The target is a CBS domain-containing protein from Burkholderiales: MPIMECCNIGVVCCDADASIPQVAELMRRHHVGDVVVVEYQDDKRIPVGIVTDRDIVMETVALQVDTEVFTAGDLMSAPVVSVQKDDGFIETLRLMRNNKIRRLPVVSADGALYGIVTADDIVRLLAMELSMMTSAIVEQPIREGRLRK

The starting design is an 81-residue minibinder: SDGSDSSDDREERRERREEEEARKMRSIFLLQRAYPRLQAKLKRARRRRRRGGSSAAARREARRLRPFLRNLAKRILILAQ

Co-folded model of the target and the binder:
Amino acid sequence: MPIMECCNIGVVCCDADASIPQVAELMRRHHVGDVVVVEYQDDKRIPVGIVTDRDIVMETVALQVDTEVFTAGDLMSAPVVSVQKDDGFIETLRLMRNNKIRRLPVVSADGALYGIVTADDIVRLLAMELSMMTSAIVEQPIREGRLRK
Amino acid sequence: SDGSDSSDDREERRERREEEEARKMRSIFLLQRAYPRLQAKLKRARRRRRRGGSSAAARREARRLRPFLRNLAKRILILAQ
């Protein structure tokens, strides 16, 4: 099953010059904990990094640094690690484990931003599939008991 | 926890210390990476103020950046402790 089946295509993004208060406002408005930093190439959004709410807390508030000092480009994790939209879940989970990350931009073949996927998204999909399989197994014995009466 | 200092507990404490050190080094790296941009930004704000471009935004920017840049080495030393 390709990763595009469980990724979020409504990706919250900003450019590298975005101020940290602007990034935080995007996180609050859209209820997300991360923002993808993009560059535009021929009207395509190319992911170049990620800024998380933890980055903002750890690198500005905790250090008592004025948030107006930094931009998204200053704080972002770069180079960005991404997956192709047609890559599988196993490849994606291996990449998350090997790079110790829980969120990845998903890109099309040309590198354009398609979506974002989290380990929680993958786990949630697998749990839903397991639940549907379990329901089918449990219901068979109940129907069989009714017929025997 | 007096009887529970196993080899696993010692390894966990070592890993936590390594993570803390890595975070300190990341913070220092980010400050050093931002420095040229911030220095150029302060230089531009000071030129605008001196050449008759007296805007509140240029004054606020200089007031914010000057002490930060002046004390950058001190901030890095504090983080390295």

The site combines a hydrophobic patch (target Met58, Leu63, Val65, Val69, Phe70 and Leu75) with acidic residues (target Asp55, Glu59, Asp66, Glu68 and Asp74). The binder's first helix lies across target Glu59, Phe70 and Asp74, while its second follows the target stretch from Leu63 to Val69. All structures and binding effects here are computed estimates that only experiments could confirm.

## Step 1: R37H and L79E

Q: Binder Arg37 forms a salt bridge with target Asp74 and a hydrogen bond to the backbone of target Val69, while binder Leu79 rests against target Leu63. What do R37H and L79E do?

A: The variant is inferior to the start by the score, and has no reliable predicted pose. Losing a charge pair and putting an acid beside a leucine could both be costly.

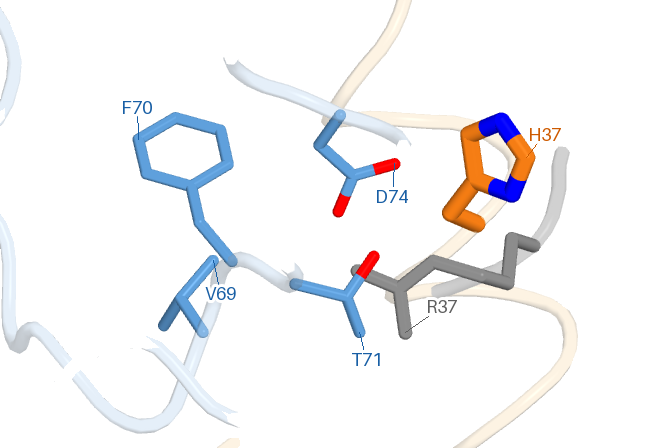
R37H is overlaid on the earlier pose, with the old side chain gray, the new one orange and target Val69, Phe70, Thr71 and Asp74 blue. Dashes in these pictures mark polar contacts in a single prediction; only those that persist from model to model count as bonds in the text.

## Step 2: S27P, R33K and L65H

Q: Binder Ser27 hydrogen-bonds to target Glu59, binder Arg33 to the backbone of target Asp74 and Met76, and binder Leu65 touches target Val69. How do S27P, R33K and L65H fare?

A: By the score, they are inferior. No trustworthy pose emerges, though proline is a natural suspect because it disrupts helices and lacks serine's hydroxyl.

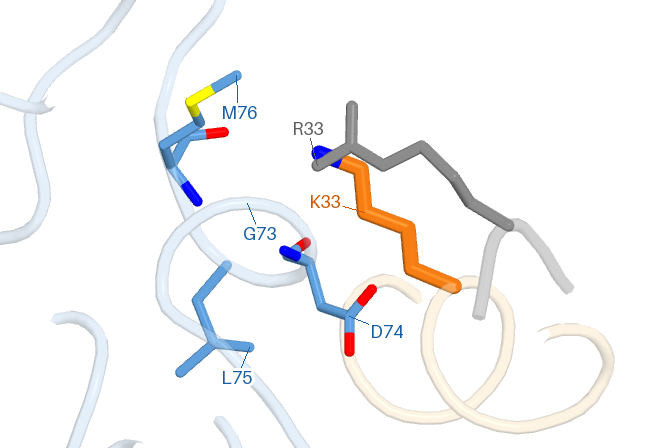
R33K is laid onto the earlier pose beside target Asp74 and Met76.

## Step 3: A34H

Q: Binder Ala34, in the first helix, nestles against target Phe70 and Asp74. What happens with A34H alone?

A: The result is inferior by the score, and the binder cannot be placed with confidence. A space that suits a methyl group probably has trouble accepting a ring.

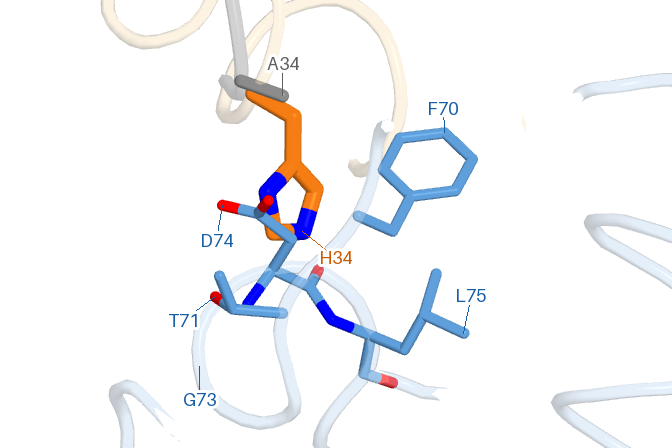
A34H is overlaid on the earlier pose near target Phe70 and Asp74.

## Step 4: S27Q and A34M

Q: With binder Ser27 bonded to target Glu59, and binder Ala34 against target Phe70 and Asp74, what comes of S27Q and A34M?

A: This pair is inferior by the score. Its pose is uncertain, but both side chains are longer, so crowding is plausible at either position.

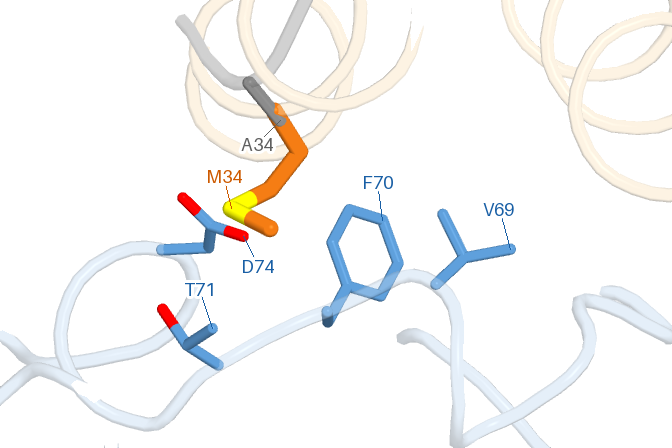
A34M appears on the earlier pose with target Val69, Phe70 and Asp74.

## Step 5: A34H, F68Y and R75H

Q: Binder Ala34 meets target Phe70 and Asp74, binder Phe68 covers target Val65 and Val69, and binder Arg75 grazes target Leu63 through Val65. What about A34H, F68Y and R75H?

A: The score rates the combination inferior, and no dependable pose results. A34H is unfavorable alone and may be explanation enough.

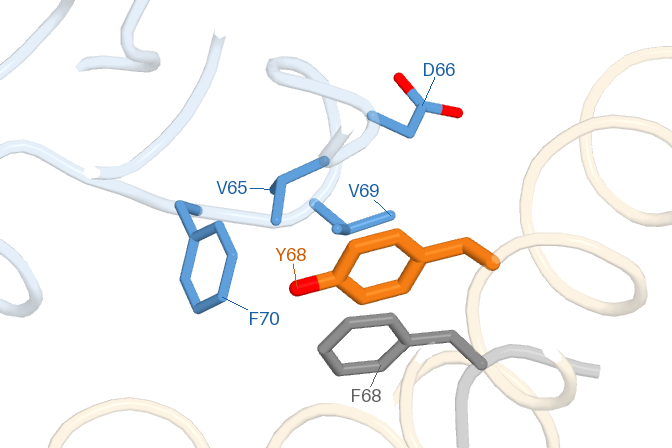
F68Y is shown with target Val65, Asp66, Val69 and Phe70.

## Step 6: N71Q

Q: Binder Asn71, in the second helix, has no lasting contact with the target. What does N71Q change?

A: It is superior by the score and becomes the best design so far. Binder Gln71 leans on target Val65 and hydrogen-bonds to the backbone of target Asp66, probably because one extra methylene lets the amide reach this loop.

Its neighbors adjust too. Binder Phe68 picks up target Asp66 and Glu68 as binder Arg64 lets go of them, and binder Leu72 now meets target Val69.

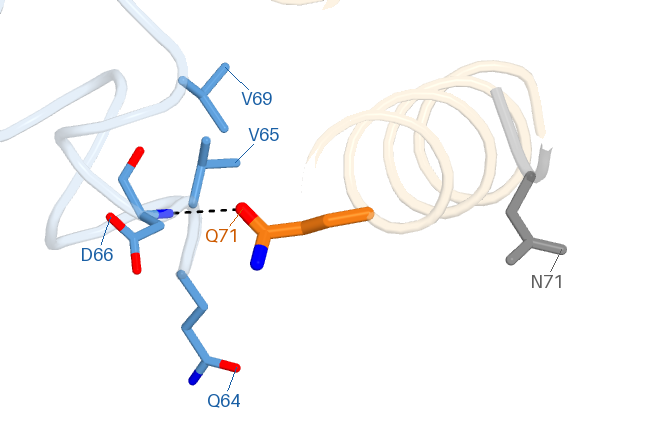
N71Q is shown near target Val65 and Asp66, with the old binder laid onto the new pose.

## Step 7: R33H, Q71Y and L79F

Q: Binder Arg33 holds the backbone of target Asp74 and Met76, binder Gln71 engages target Val65 and Asp66, and binder Leu79 touches target Leu63. How do R33H, Q71Y and L79F compare?

A: They are far inferior by the score, with no convincing pose. Rigid rings may fail to reproduce the reach and hydrogen bonding of the side chains they replace.

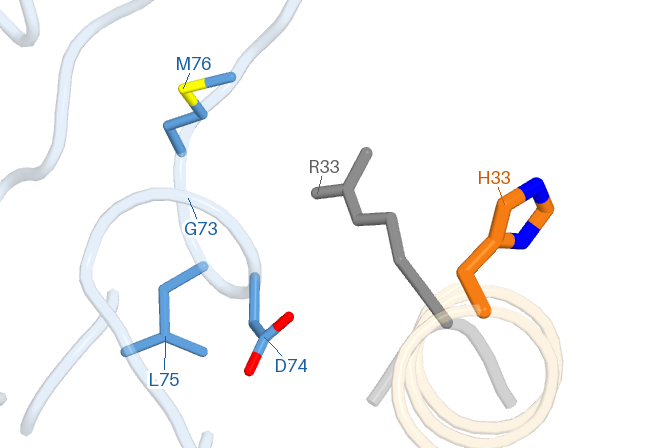
R33H is overlaid on the earlier pose by target Gly73 through Met76.

## Step 8: R23N, L31A and R33K

Q: Binder Arg23 lies against target Met58, binder Leu31 against target Val65 and Phe70, and binder Arg33 bonds to the target backbone. What follows from R23N, L31A and R33K?

A: The design is far inferior by the score, and its placement is unresolved. Alanine gives up hydrophobic surface, and lysine may be less able than arginine to span two backbone carbonyls, but neither effect is isolated.

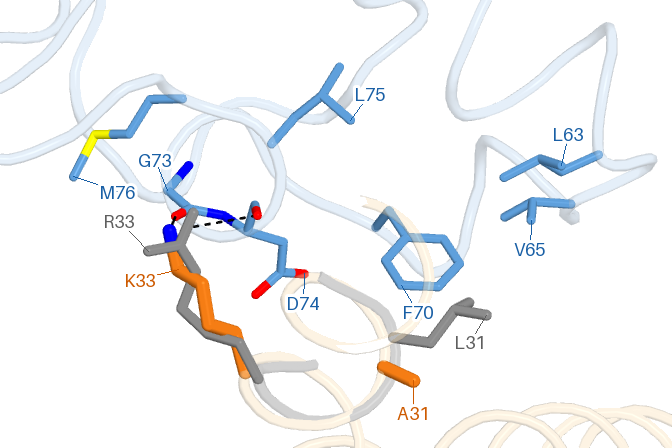
R33K and L31A are shown with target Val65, Phe70, Asp74 and Met76.

## Step 9: S27R and L72P

Q: Binder Ser27 bonds to target Glu59, and binder Leu72 sits on target Val69. What is the effect of S27R and L72P?

A: By the score it is far inferior, and no pose is credible. Arginine might seem to suit a glutamate, but it could be too large here, and proline probably distorts the second helix.

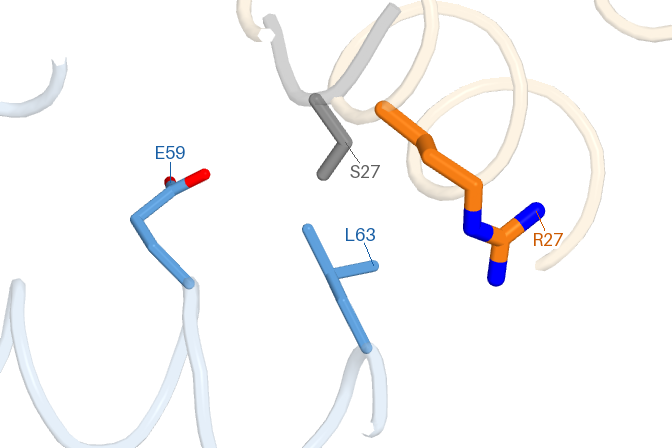
S27R is shown beside target Glu59 and Leu63.

## Step 10: R44E and F68L

Q: Binder Arg44 makes no consistent target contact, while binder Phe68 lies on target Asp66, Glu68 and Val69. Where do R44E and F68L lead?

A: The pair is far superior by the score, and both join N71Q in the best design so far. Binder Leu68 keeps the same partners, binder Glu44 stays out of contact, and binder Leu30 gains target Phe70. Leucine may fit this surface more comfortably than a ring, while glutamate may stabilize an arginine-rich stretch of the first helix. Their shares cannot be separated.

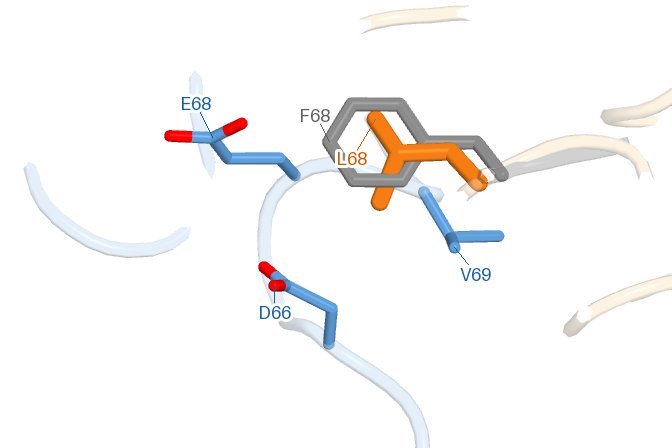
F68L is shown against target Asp66, Glu68 and Val69.

## Step 11: R23Q, L69M and R75M

Q: Binder Arg23 touches target Met58 close to the like charge of target Arg54. Binder Leu69 has no regular target partner, and binder Arg75 touches target Val65 and bonds to the backbone of target Leu63. What do R23Q, L69M and R75M bring?

A: Superior by the score, all three are carried forward. Binder Gln23 keeps target Met58, binder Met75 lies across target Leu63 and Val65, and binder Met69 has no steady contact. Binder Gln71 adds a backbone bond to target Gln64, while binder Leu30 and Leu31 lose target Phe70 and Val65, respectively. Less charge repulsion and a better hydrophobic match are both plausible reasons.

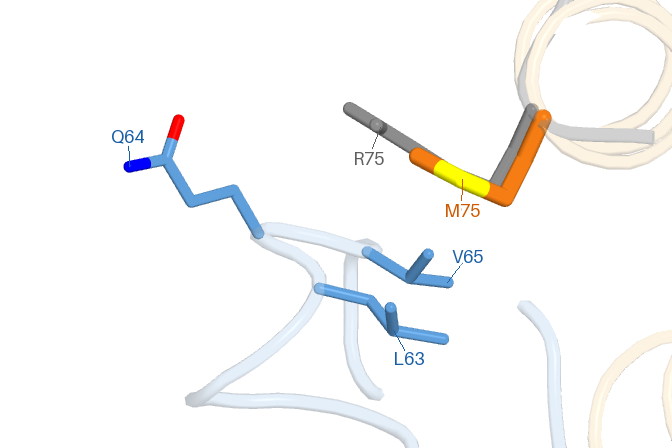
R75M is shown with target Leu63, Gln64 and Val65.

## Step 12: D8G and L30I

Q: Binder Asp8 is outside the interface, and binder Leu30 presses on target Glu59 and Leu75. Do D8G and L30I matter?

A: The score is essentially unchanged, so neither is kept. Binder Ile30 retains both partners and adds target Phe70, suggesting that either isomer fits.

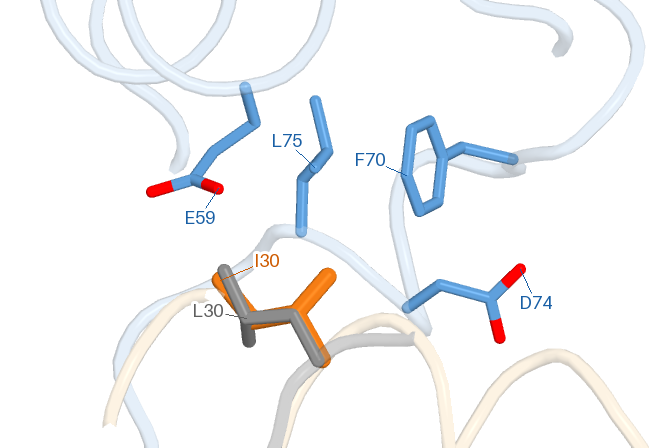
L30I is shown among target Glu59, Phe70, Asp74 and Leu75.

## Step 13: R37N and L38V

Q: Binder Arg37 pairs with target Asp74, touches target Thr71 and bonds to the backbone of target Val69, a residue that binder Leu38 also contacts. What happens with R37N and L38V?

A: The variant proves far inferior by the score. Binder Asn37 manages only a hydrogen bond to target Asp74, binder Val38 hardly reaches target Val69, and binder Gln71 loses its bond to target Gln64. Shorter reach and the missing charge likely account for the drop.

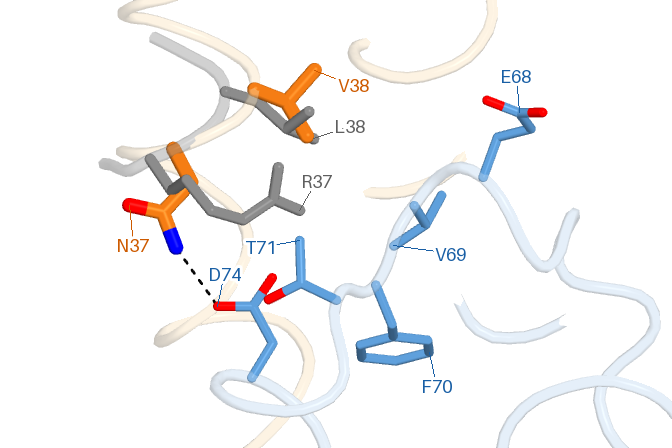
R37N and L38V are shown near target Val69, Thr71 and Asp74.

## Step 14: K43E

Q: Binder Lys43, in the first helix, has no persistent target contact. What does the charge reversal K43E do?

A: It comes out about level by the score and is not adopted. Binder Glu43 finds no target partner either, which may be why its charge matters little.

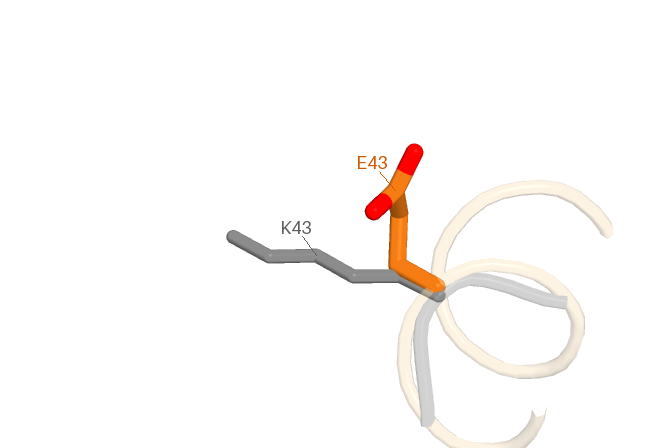
K43E is shown with no target residue near enough to draw.

## Step 15: E20R, K24R and L30I

Q: Binder Glu20 and Lys24 lack stable target contacts, while binder Leu30 meets target Glu59 and Leu75. How do E20R, K24R and L30I perform?

A: They roughly tie with the best design so far, which stays. Neither arginine engages the target. Binder Ile30 again adds target Phe70, and binder Gln23 bonds to target Glu59, but the added contacts bring no evident benefit.

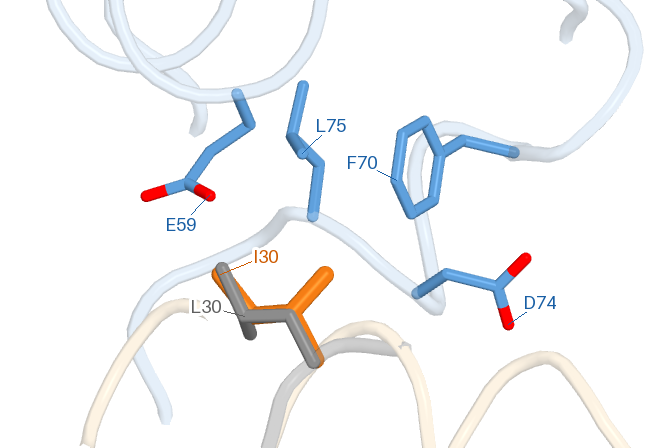
L30I appears with target Glu59, Phe70 and Leu75.

## Step 16: L30M and L68F

Q: Binder Leu30 contacts target Glu59 and Leu75, and binder Leu68 contacts target Asp66, Glu68 and Val69. What results from L30M and L68F?

A: This design is far inferior by the score. Both new side chains reach target Phe70, and binder Arg64 pairs with target Asp66. However, binder Gln71 loses target Val65 and Asp66, and binder Arg37 loses target Thr71. The ring, now also on target Val65, may displace the glutamine. That would agree with step 10, although L30M could contribute.

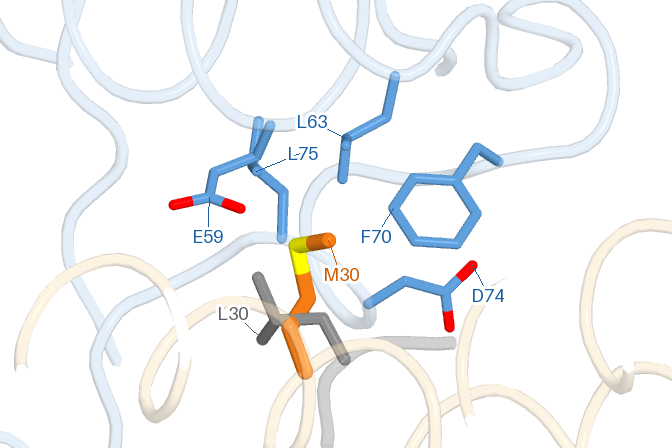
L30M is shown with target Glu59, Leu63, Phe70 and Leu75.

## Step 17: A34H, R37Y and L72M

Q: Binder Ala34 sits against target Phe70 and Asp74, binder Arg37 spans target Val69, Thr71 and Asp74, and binder Leu72 touches target Val69. What about A34H, R37Y and L72M?

A: The score marks them far inferior, and the pose is indeterminate. A histidine that is unfavorable alone probably compounds the loss of arginine's salt bridge.

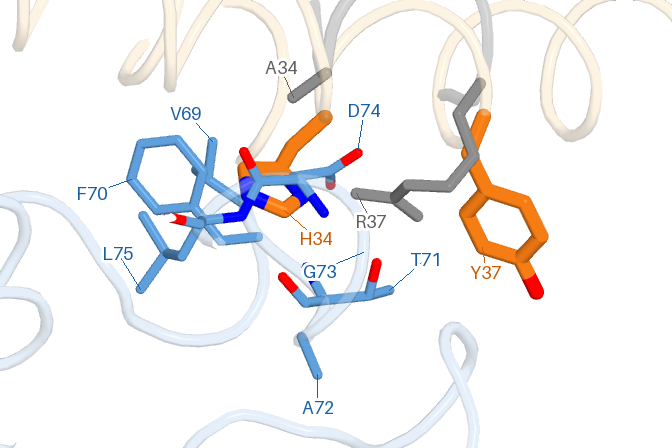
R37Y and A34H are laid onto the earlier pose along target Val69 through Leu75.

## Step 18: A34K and R37K

Q: Binder Ala34 touches target Phe70 and Asp74, and binder Arg37 supplies the salt bridge to that aspartate. How do A34K and R37K turn out?

A: They are inferior by the score. Binder Lys34 takes over the salt bridge and the backbone bond to target Val69, leaving binder Lys37 just brushing target Asp74. Meanwhile, binder Leu30, Arg33 and Leu38 lose target Leu75, Met76 and Val69, respectively. Despite some new contacts elsewhere, making room for lysine seems to unsettle the first helix.

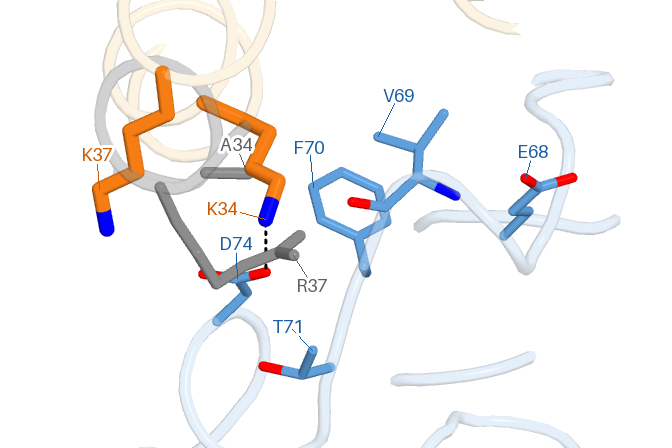
A34K and R37K are shown by target Val69, Phe70 and Asp74.

## Step 19: L30I, L68R and Q71R

Q: Binder Leu30 touches target Glu59 and Leu75, and binder Leu68 touches target Asp66, Glu68 and Val69. Binder Gln71 grips the target loop from Gln64 to Asp66. What do L30I, L68R and Q71R yield?

A: The outcome is inferior by the score, even though binder Arg68 forms salt bridges with target Asp66 and Glu68. Binder Arg71 bonds to the backbone of target Leu63 and Gln64 but gives up target Val65 and Asp66, and binder Met75 also leaves target Val65. Since L30I appears neutral elsewhere, the arginines are the likelier cause.

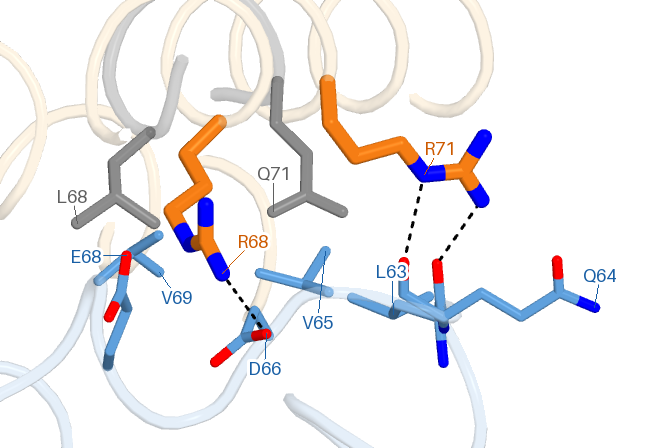
L68R and Q71R are shown with target Leu63, Val65, Asp66 and Glu68.

## What this target wants

The overall best is the design from step 11, far superior to the start by the score and with a confidently predicted interface. It carries R23Q, R44E, F68L, L69M, N71Q and R75M.

Its sequence is: SDGSDSSDDREERRERREEEEAQKMRSIFLLQRAYPRLQAKLKEARRRRRRGGSSAAARREARRLRPLMRQLAKMILILAQ

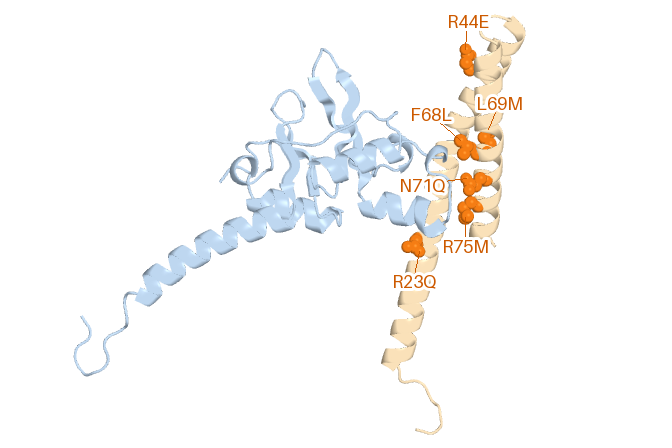
The final complex shows the target in pale blue, the binder in pale orange and the side chains that differ from the start as orange spheres.

On the binder's first helix, the predictions favor arginines facing acids and backbone carbonyls: Arg26 at target Glu59, and Arg33 and Arg37 around target Asp74. Binder Ser27 adds a compact hydrogen bond donor, and binder Ala34 is best left small. Binder Leu30, Leu31 and Leu38 cover target Leu75, Phe70 and Val69, with isoleucine tolerated at position 30. Near target Arg54, the preferred design has a neutral glutamine at binder position 23.

On the second helix, the clearest preference is for glutamine at binder position 71, where it reaches the target loop's backbone. Around it, the predictions favor nonaromatic hydrophobic side chains, with binder Leu68, Leu72, Met75 and Leu79 covering target Leu63, Val65 and Val69.

The predictions disfavor designs that enlarge binder Ala34, replace binder Arg33 or Arg37, put proline in the helices, or place rings or arginines at binder positions 68 and 71, though most of this evidence comes from combined mutations. Extra contacts, even salt bridges, do not ensure stronger predicted binding when existing packing and backbone bonds are lost.